The target was a bacterial Sel1 repeat family protein.

Target sequence: MKKLYAGILSVSLMFFSINALGEAPSQTEISEWRREGEKGNPVAAYNLGLMYAKGDGVRQNYFEALKWYRIAADKGDISAQFNLGMLYREGQGVRQNFTEAARIFKGIAEKGFPEAQNELGMMYEKGQGVHQDYDEALKYYRMSAAKKYAKAQYNLGSAYESGRGTRQDMKEAKEWYGKACDNGLQQGCDAYRRLNESGH

Starting nanobody, numbered sequentially along the chain: EVQLVESGGGLVQPGGSLRLSCAASGRTFSIRIVGWFRQAPGQEREFVALILWGGDYTDYSDSAKGRFTISRDNAKNTVYLQMNSLKPEDTGVYFCAAPEFGKLRFEYWGQGTQVTVSS

Here is the predicted structure of the unmutated complex.
Amino acid sequence: MKKLYAGILSVSLMFFSINALGEAPSQTEISEWRREGEKGNPVAAYNLGLMYAKGDGVRQNYFEALKWYRIAADKGDISAQFNLGMLYREGQGVRQNFTEAARIFKGIAEKGFPEAQNELGMMYEKGQGVHQDYDEALKYYRMSAAKKYAKAQYNLGSAYESGRGTRQDMKEAKEWYGKACDNGLQQGCDAYRRLNESGH
Amino acid sequence: EVQLVESGGGLVQPGGSLRLSCAASGRTFSIRIVGWFRQAPGQEREFVALILWGGDYTDYSDSAKGRFTISRDNAKNTVYLQMNSLKPEDTGVYFCAAPEFGKLRFEYWGQGTQVTVSS
């Protein structure tokens, strides 16, 4: 009886209450996540990492966020791997390391995650942690945009508008900005309108 | 947004087997983790099993270990729960759920599928 409840309570407390009000996690939930995270549970570790990165329910601490994200990432949590890459890219809780960020994003992008595909595209565009390569940037933007990731649709539009990695094409740019707008990115809406008002 | 739809429930005798499916649609690239939960009449919803999108990490409740196997088919955006050696205590409505990317709370829930194990 107690062994069954302890196991159920431990895992059940890893998930927020079904309370739809969006309340912050209780101190009891946080304590259980710490216990489970110390045992290597990637779900609890990811939750702690996100809380420390945002300062939600705890004081913000990027060093703690990095520690917990690493635990989850080592167990294959893609969101944790992505957030770890962002910490390296921004130098938050760790010395900035574009090479490490690019390596992490490449591994995730190869698994088909559009957030990482878009980030890697931007890193190729800027030569951050990789040799600058507009053709590689465009390749990754296309993969991400095909999955309707609005930021990648916007970046693809921007590449067509500026002729980076492709021949300049204002019709293609406007179309991609429109798709980004349709997928909820205001920046895409603004860019679409700007081109439309310019006679394109 | 993500929609989750469970199927595969039914009536089975003790010792029998069922395979539940959780089909995801919509913005499925946002799915990081899928969990199975169950709710017996008059009980709170309880965890059964979970699987991460990446890697091979799975986890099970004590009552599910050794009898249930969670798996996924990423090409079909579907998660499966193979339930073997079923007991009357496994009776309940089974739900799959997933959190939104970048959030802590499980926000996406299926409608549930009934599993009844009767002697």

All structures and outcomes here came from computer prediction, not from laboratory measurement.

The first step combined G55P in CDR2 with K103P in CDR3, and was predicted to bind far worse than the starting design, which served as the reference. Gly55 had only grazed target Gly76, and Lys103 target Tyr46 and Leu50. The variant could not be placed on the target with confidence. Proline restricts the backbone, so one or both loops may have lost a shape they needed.

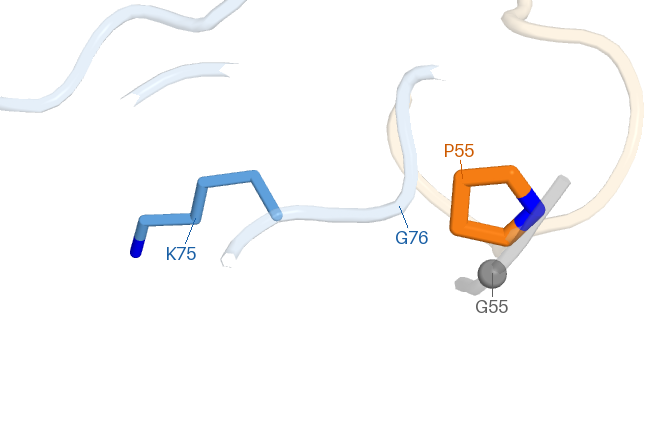
G55P near target Lys75 and Gly76, with the old side chain gray, the new one orange and target residues blue. Here and below, any dashes link polar atoms that lie close in one sampled model; the discussion ignores those that don't recur across predictions.

The substitution L50F in CDR2 came out behind in the prediction. Phenylalanine packed against target Val43 just as leucine had, and binder Ser30 gained a hydrogen bond to target Glu115. These contacts did not explain the loss, although the ring may have been an awkward fit.

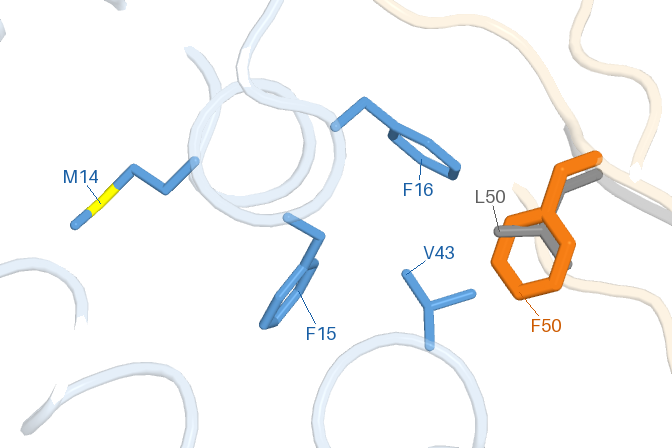
L50F with target Met14, Phe15, Phe16 and Val43.

Pairing R32D in CDR1 with G55P left predicted binding about the same. Arg32 had formed a salt bridge with target Asp77 and packed against Tyr46 and Ser79. In a shifted pose, Asp32 hydrogen-bonded to target Ser79 and lay against Phe113, while Pro55 rested on target Gly76. Contacts gained and lost elsewhere may have balanced out. Proline was tolerated at 55 here, casting suspicion on K103P in the earlier pair.

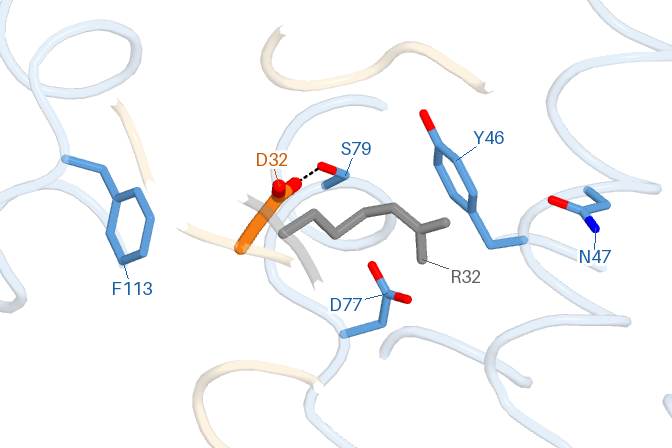
R32D with target Tyr46, Asp77, Ser79 and Phe113.

The next step, F29Y in CDR1 with G54I in CDR2, made no appreciable difference to the prediction. Tyr29 preserved the aromatic packing against target Pro114 and Lys147. Ile54 reached target Ile78, which glycine had only brushed, but binder Leu52 lost touch with target Pro42.

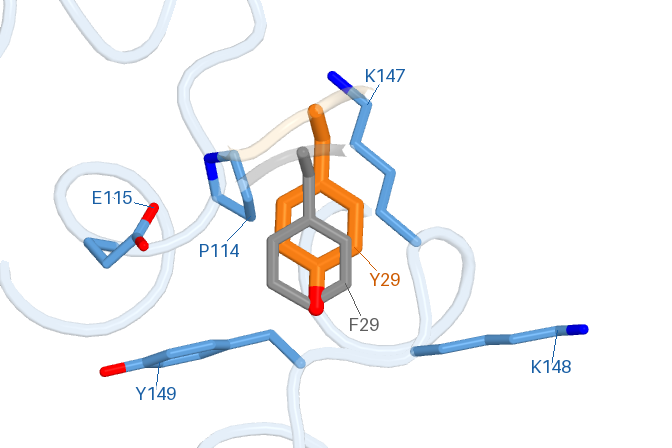
F29Y with target Pro114, Lys147 and Tyr149.

Together, the CDR2 substitutions L52D and G54R were expected to hurt binding. Leu52 had packed against target Pro42 and Asp77, whereas Asp52 made only marginal contact with Asp77. Arg54 packed on target Ile78. Losing a hydrophobic contact and placing like charges near each other was a plausible cause, though the arginine could also have contributed.

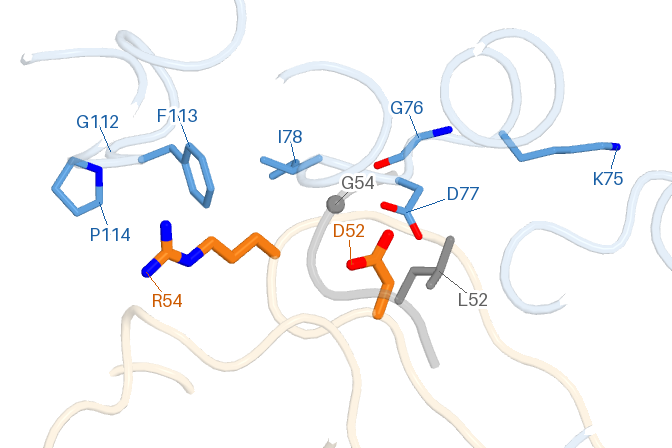
L52D and G54R with target Gly76, Asp77 and Ile78.

R105H in CDR3 was neutral in the prediction. Arg105 had only skimmed target Asn19 and Gly22, and histidine made no lasting contact in a shifted pose. In this reference, the position apparently had little to lose.

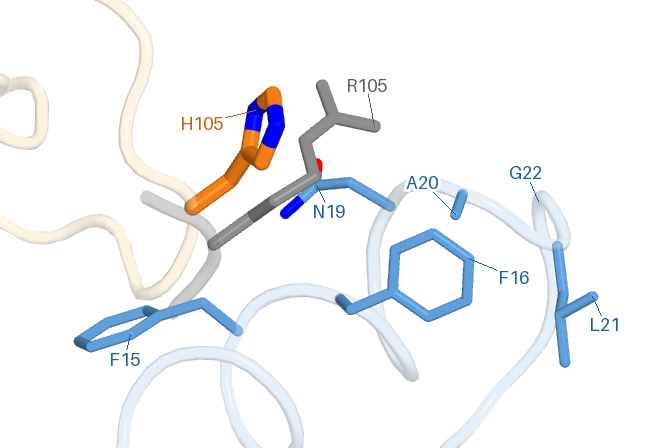
R105H near target Asn19, Ala20 and Gly22.

With L52F, predicted binding again held level. The ring kept leucine's contacts with target Pro42 and Asp77 and added Val43, Lys75 and Gly76. The pose moved, giving binder Gly102 a backbone hydrogen bond to target Tyr46 but taking binder Ile33 off target Val43. Wider contact at one position thus brought no net benefit.

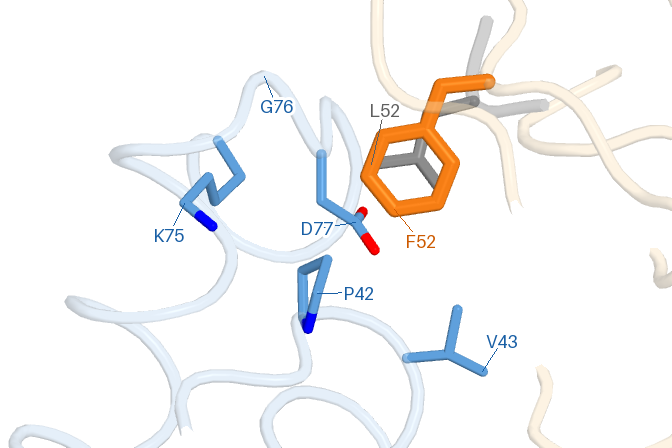
L52F with target Pro42, Val43, Lys75, Gly76 and Asp77.

Combining R32Y with G54Q produced a predicted loss. The pose shifted, and Tyr32 retained packing against target Tyr46 and Ser79 but had nothing to replace the salt bridge to Asp77. Gln54 lay against target Ile78. The bridge had been dispensable in the R32D pair, so the loss could also have reflected the new pose or a polar side chain beside that isoleucine.

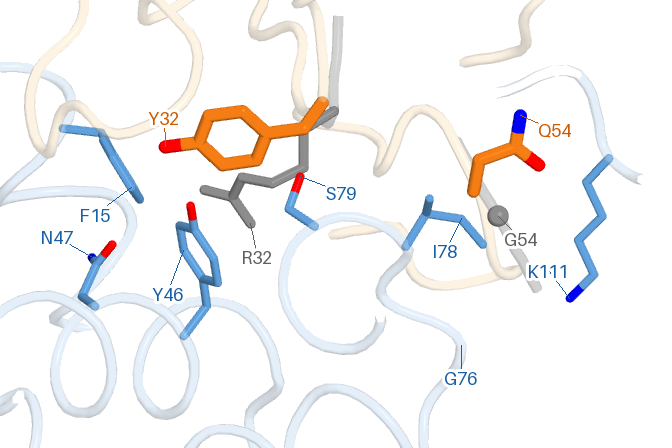
R32Y and G54Q with target Tyr46, Gly76, Ile78 and Ser79.

F101N in CDR3 was predicted to boost binding and became the reference. Phe101 had packed against target Ser79 and Glu115, both polar, whereas asparagine donated a hydrogen bond to Glu115. Elsewhere, binder Phe37 reached target Ile18, Leu104 reached target Pro25, and Arg105 hydrogen-bonded to the backbone of target Glu23. The small amide probably suited this polar patch better and let the loop settle.

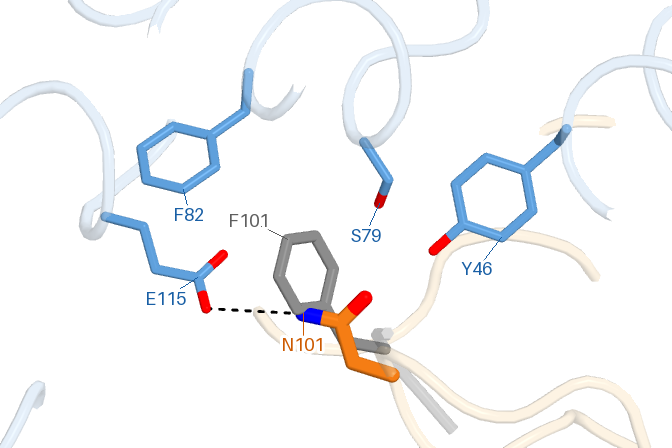
F101N with target Tyr46, Ser79, Phe82 and Glu115.

Y57L in CDR2 with R105Y fell far behind this reference in the prediction. Leu57 packed against target Pro42 and residues 75 to 77, but could not make tyrosine's hydrogen bond to Asn41. Arg105 by now had hydrogen bonds to target Ser17 and Glu23 and a salt bridge to Glu29, while Tyr105 had no steady contact. The pose also shifted. Either loss of polar contacts could have mattered, and position 105 now had more at stake than when histidine was tried.

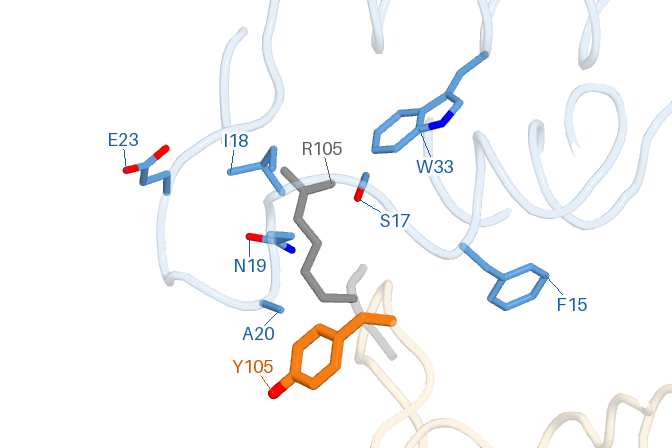
R105Y with target Ser17, Ala20 and Glu23.

The pair F29E and G55Y brought a large predicted loss. Binder Phe29 had packed against target Pro114 and Tyr149, and glutamate kept only Pro114. Tyr55 pressed on target Lys75 and Gly76, which glycine had merely grazed. A charge in place of the ring, added bulk in CDR2, or both may have been responsible.

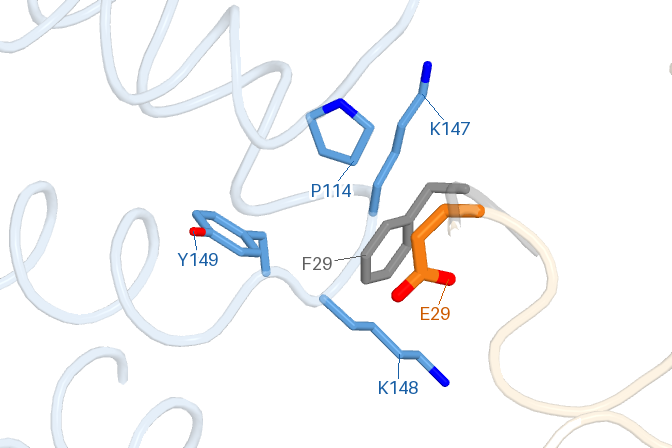
F29E with target Pro114, Lys147, Lys148 and Tyr149.

L50W was predicted to diminish binding. In this reference, binder Leu50 packed against target Phe15 and Val43, and tryptophan retained only Val43. Both aromatic replacements had now come out behind, suggesting that the site suited a smaller aliphatic side chain.

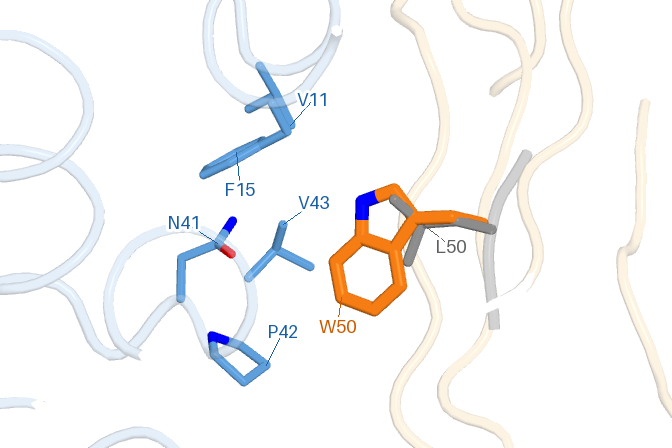
L50W with target Val11, Phe15 and Val43.

F29Y together with L52M came out ahead in the prediction, and both were carried into the new reference. Tyr29 packed against target Pro114 but no longer Tyr149. Met52 kept leucine's contacts with target Pro42 and Asp77 and added Gly76, while binder Arg32 lost its packing on Asp77 but kept the salt bridge. Flexible methionine may have fitted this surface well, but neither substitution was tested alone.

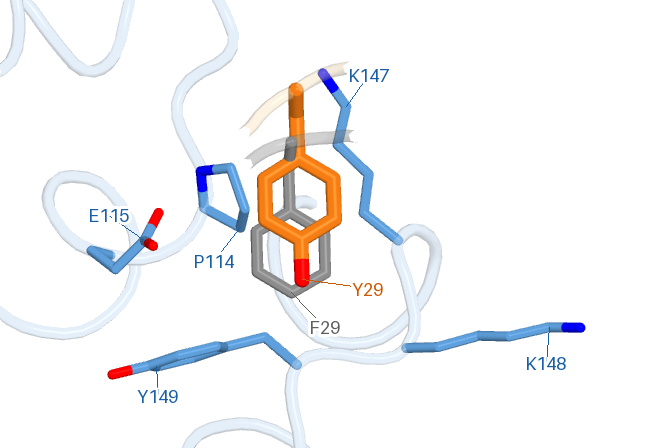
F29Y with target Pro114, Glu115, Lys147 and Tyr149.

R32Y with L104Q in CDR3 was expected to hurt binding severely. Leu104 had nestled among target Pro25, Trp33, Asn47 and Leu50, and glutamine kept only Leu50. In a shifted pose, Tyr32 left target Tyr46 and Asp77 for Ile78, Phe113 and a hydrogen bond to Glu115. Binder Tyr57 also lost its bond to target Asn41. Putting an amide into a largely hydrophobic site was a likely cause, though it was not isolated.

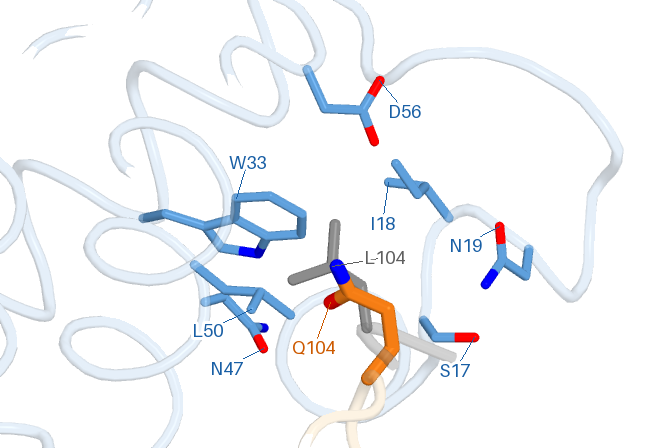
L104Q with target Trp33, Asn47, Leu50 and Asp56.

A step combining R32M and R105S was predicted to bind much worse. Met32 packed on target Phe113 in place of Tyr46 and Asp77. Ser105 touched target Ile18, losing arginine's salt bridge to Glu29 and its bonds to the Glu23 and Ala24 backbone. The pose moved, and binder Leu50, Met52 and Leu104 also shed contacts. Removing both arginines may have released the interface from its acidic anchors.

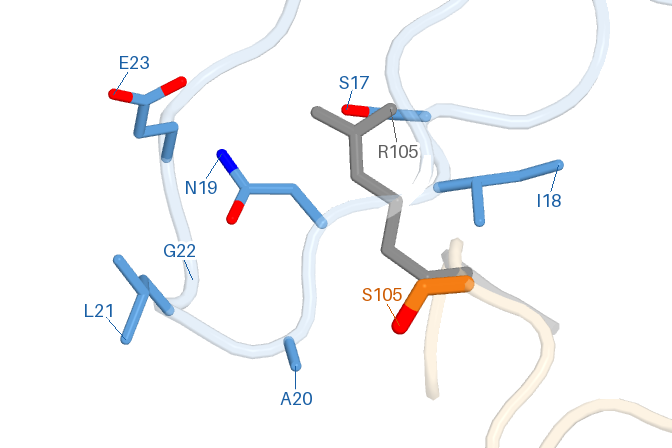
R105S with target Ser17, Ile18, Ala20 and Glu23.

R32Y with P99Q in CDR3 gave a predicted gain and became the reference. This time Tyr32 packed against target Tyr46, Asp77 and Ser79, and a hydrogen bond to Asp77 replaced the salt bridge. Gln99 hydrogen-bonded to target Asn47, whereas proline had made no steady contact. Binder Tyr29 picked up target Tyr149, and Met52 lost target Gly76. R32Y had appeared in two losing pairs, so its value probably depended on its surroundings, and the gain could be credited only to the combination.

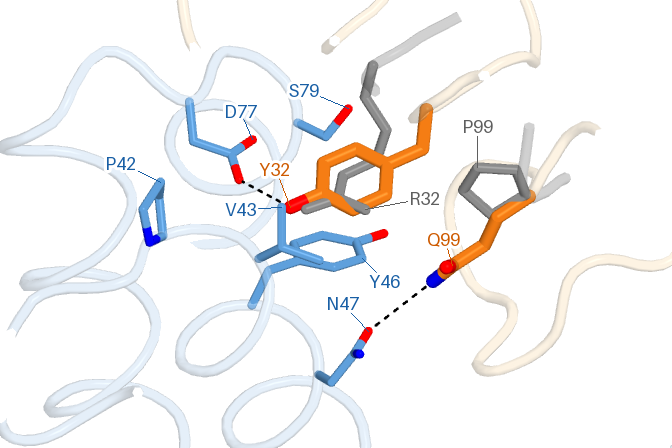
R32Y and P99Q with target Tyr46, Asn47, Asp77 and Ser79.

The best design overall carried F29Y, R32Y, L52M, P99Q and F101N. It was predicted to bind far better than the start, with a confidently modelled interface.

Final sequence: EVQLVESGGGLVQPGGSLRLSCAASGRTYSIYIVGWFRQAPGQEREFVALIMWGGDYTDYSDSAKGRFTISRDNAKNTVYLQMNSLKPEDTGVYFCAAQENGKLRFEYWGQGTQVTVSS

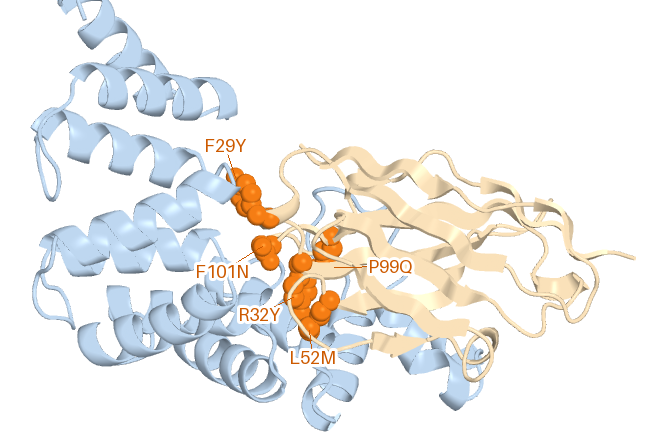
The final complex, with the target pale blue, the binder pale orange and side chains that differ from the start shown as orange spheres.

For this target, the predictions favored a CDR3 that mixed polar and hydrophobic contacts. The clearest evidence was for a small amide at binder position 101, whose hydrogen-bond partner was target Ser79 in the final model. The best design also had Gln99 bonded to target Asn47, the Gly102 backbone bonded to target Tyr46 and Lys54, and Leu104 among target Pro25, Trp33 and Leu50. Its Arg105 supplied a long, positive side chain for target Ser17, Glu23 and Glu29.

Outside CDR3, the predictions favored an aromatic residue at 29 against target Pro114 and Tyr149 and, alongside Gln99, tyrosine at 32 beside target Tyr46 and Asp77. They also favored a hydrophobic residue such as methionine at 52 against target Pro42, and tyrosine at 57 to reach target Asn41. Binder Phe47, Leu50 and Phe106 provided hydrophobic cover for target Phe15.

The predictions argued most directly against aromatic residues at binder position 50. With less certainty, because the substitutions came in pairs, they disfavored acidic residues at 29 or 52, long polar ones at 54, tyrosine at 55, leucine at 57, proline at 103, glutamine at 104, and removing Arg105 once its polar contacts had formed.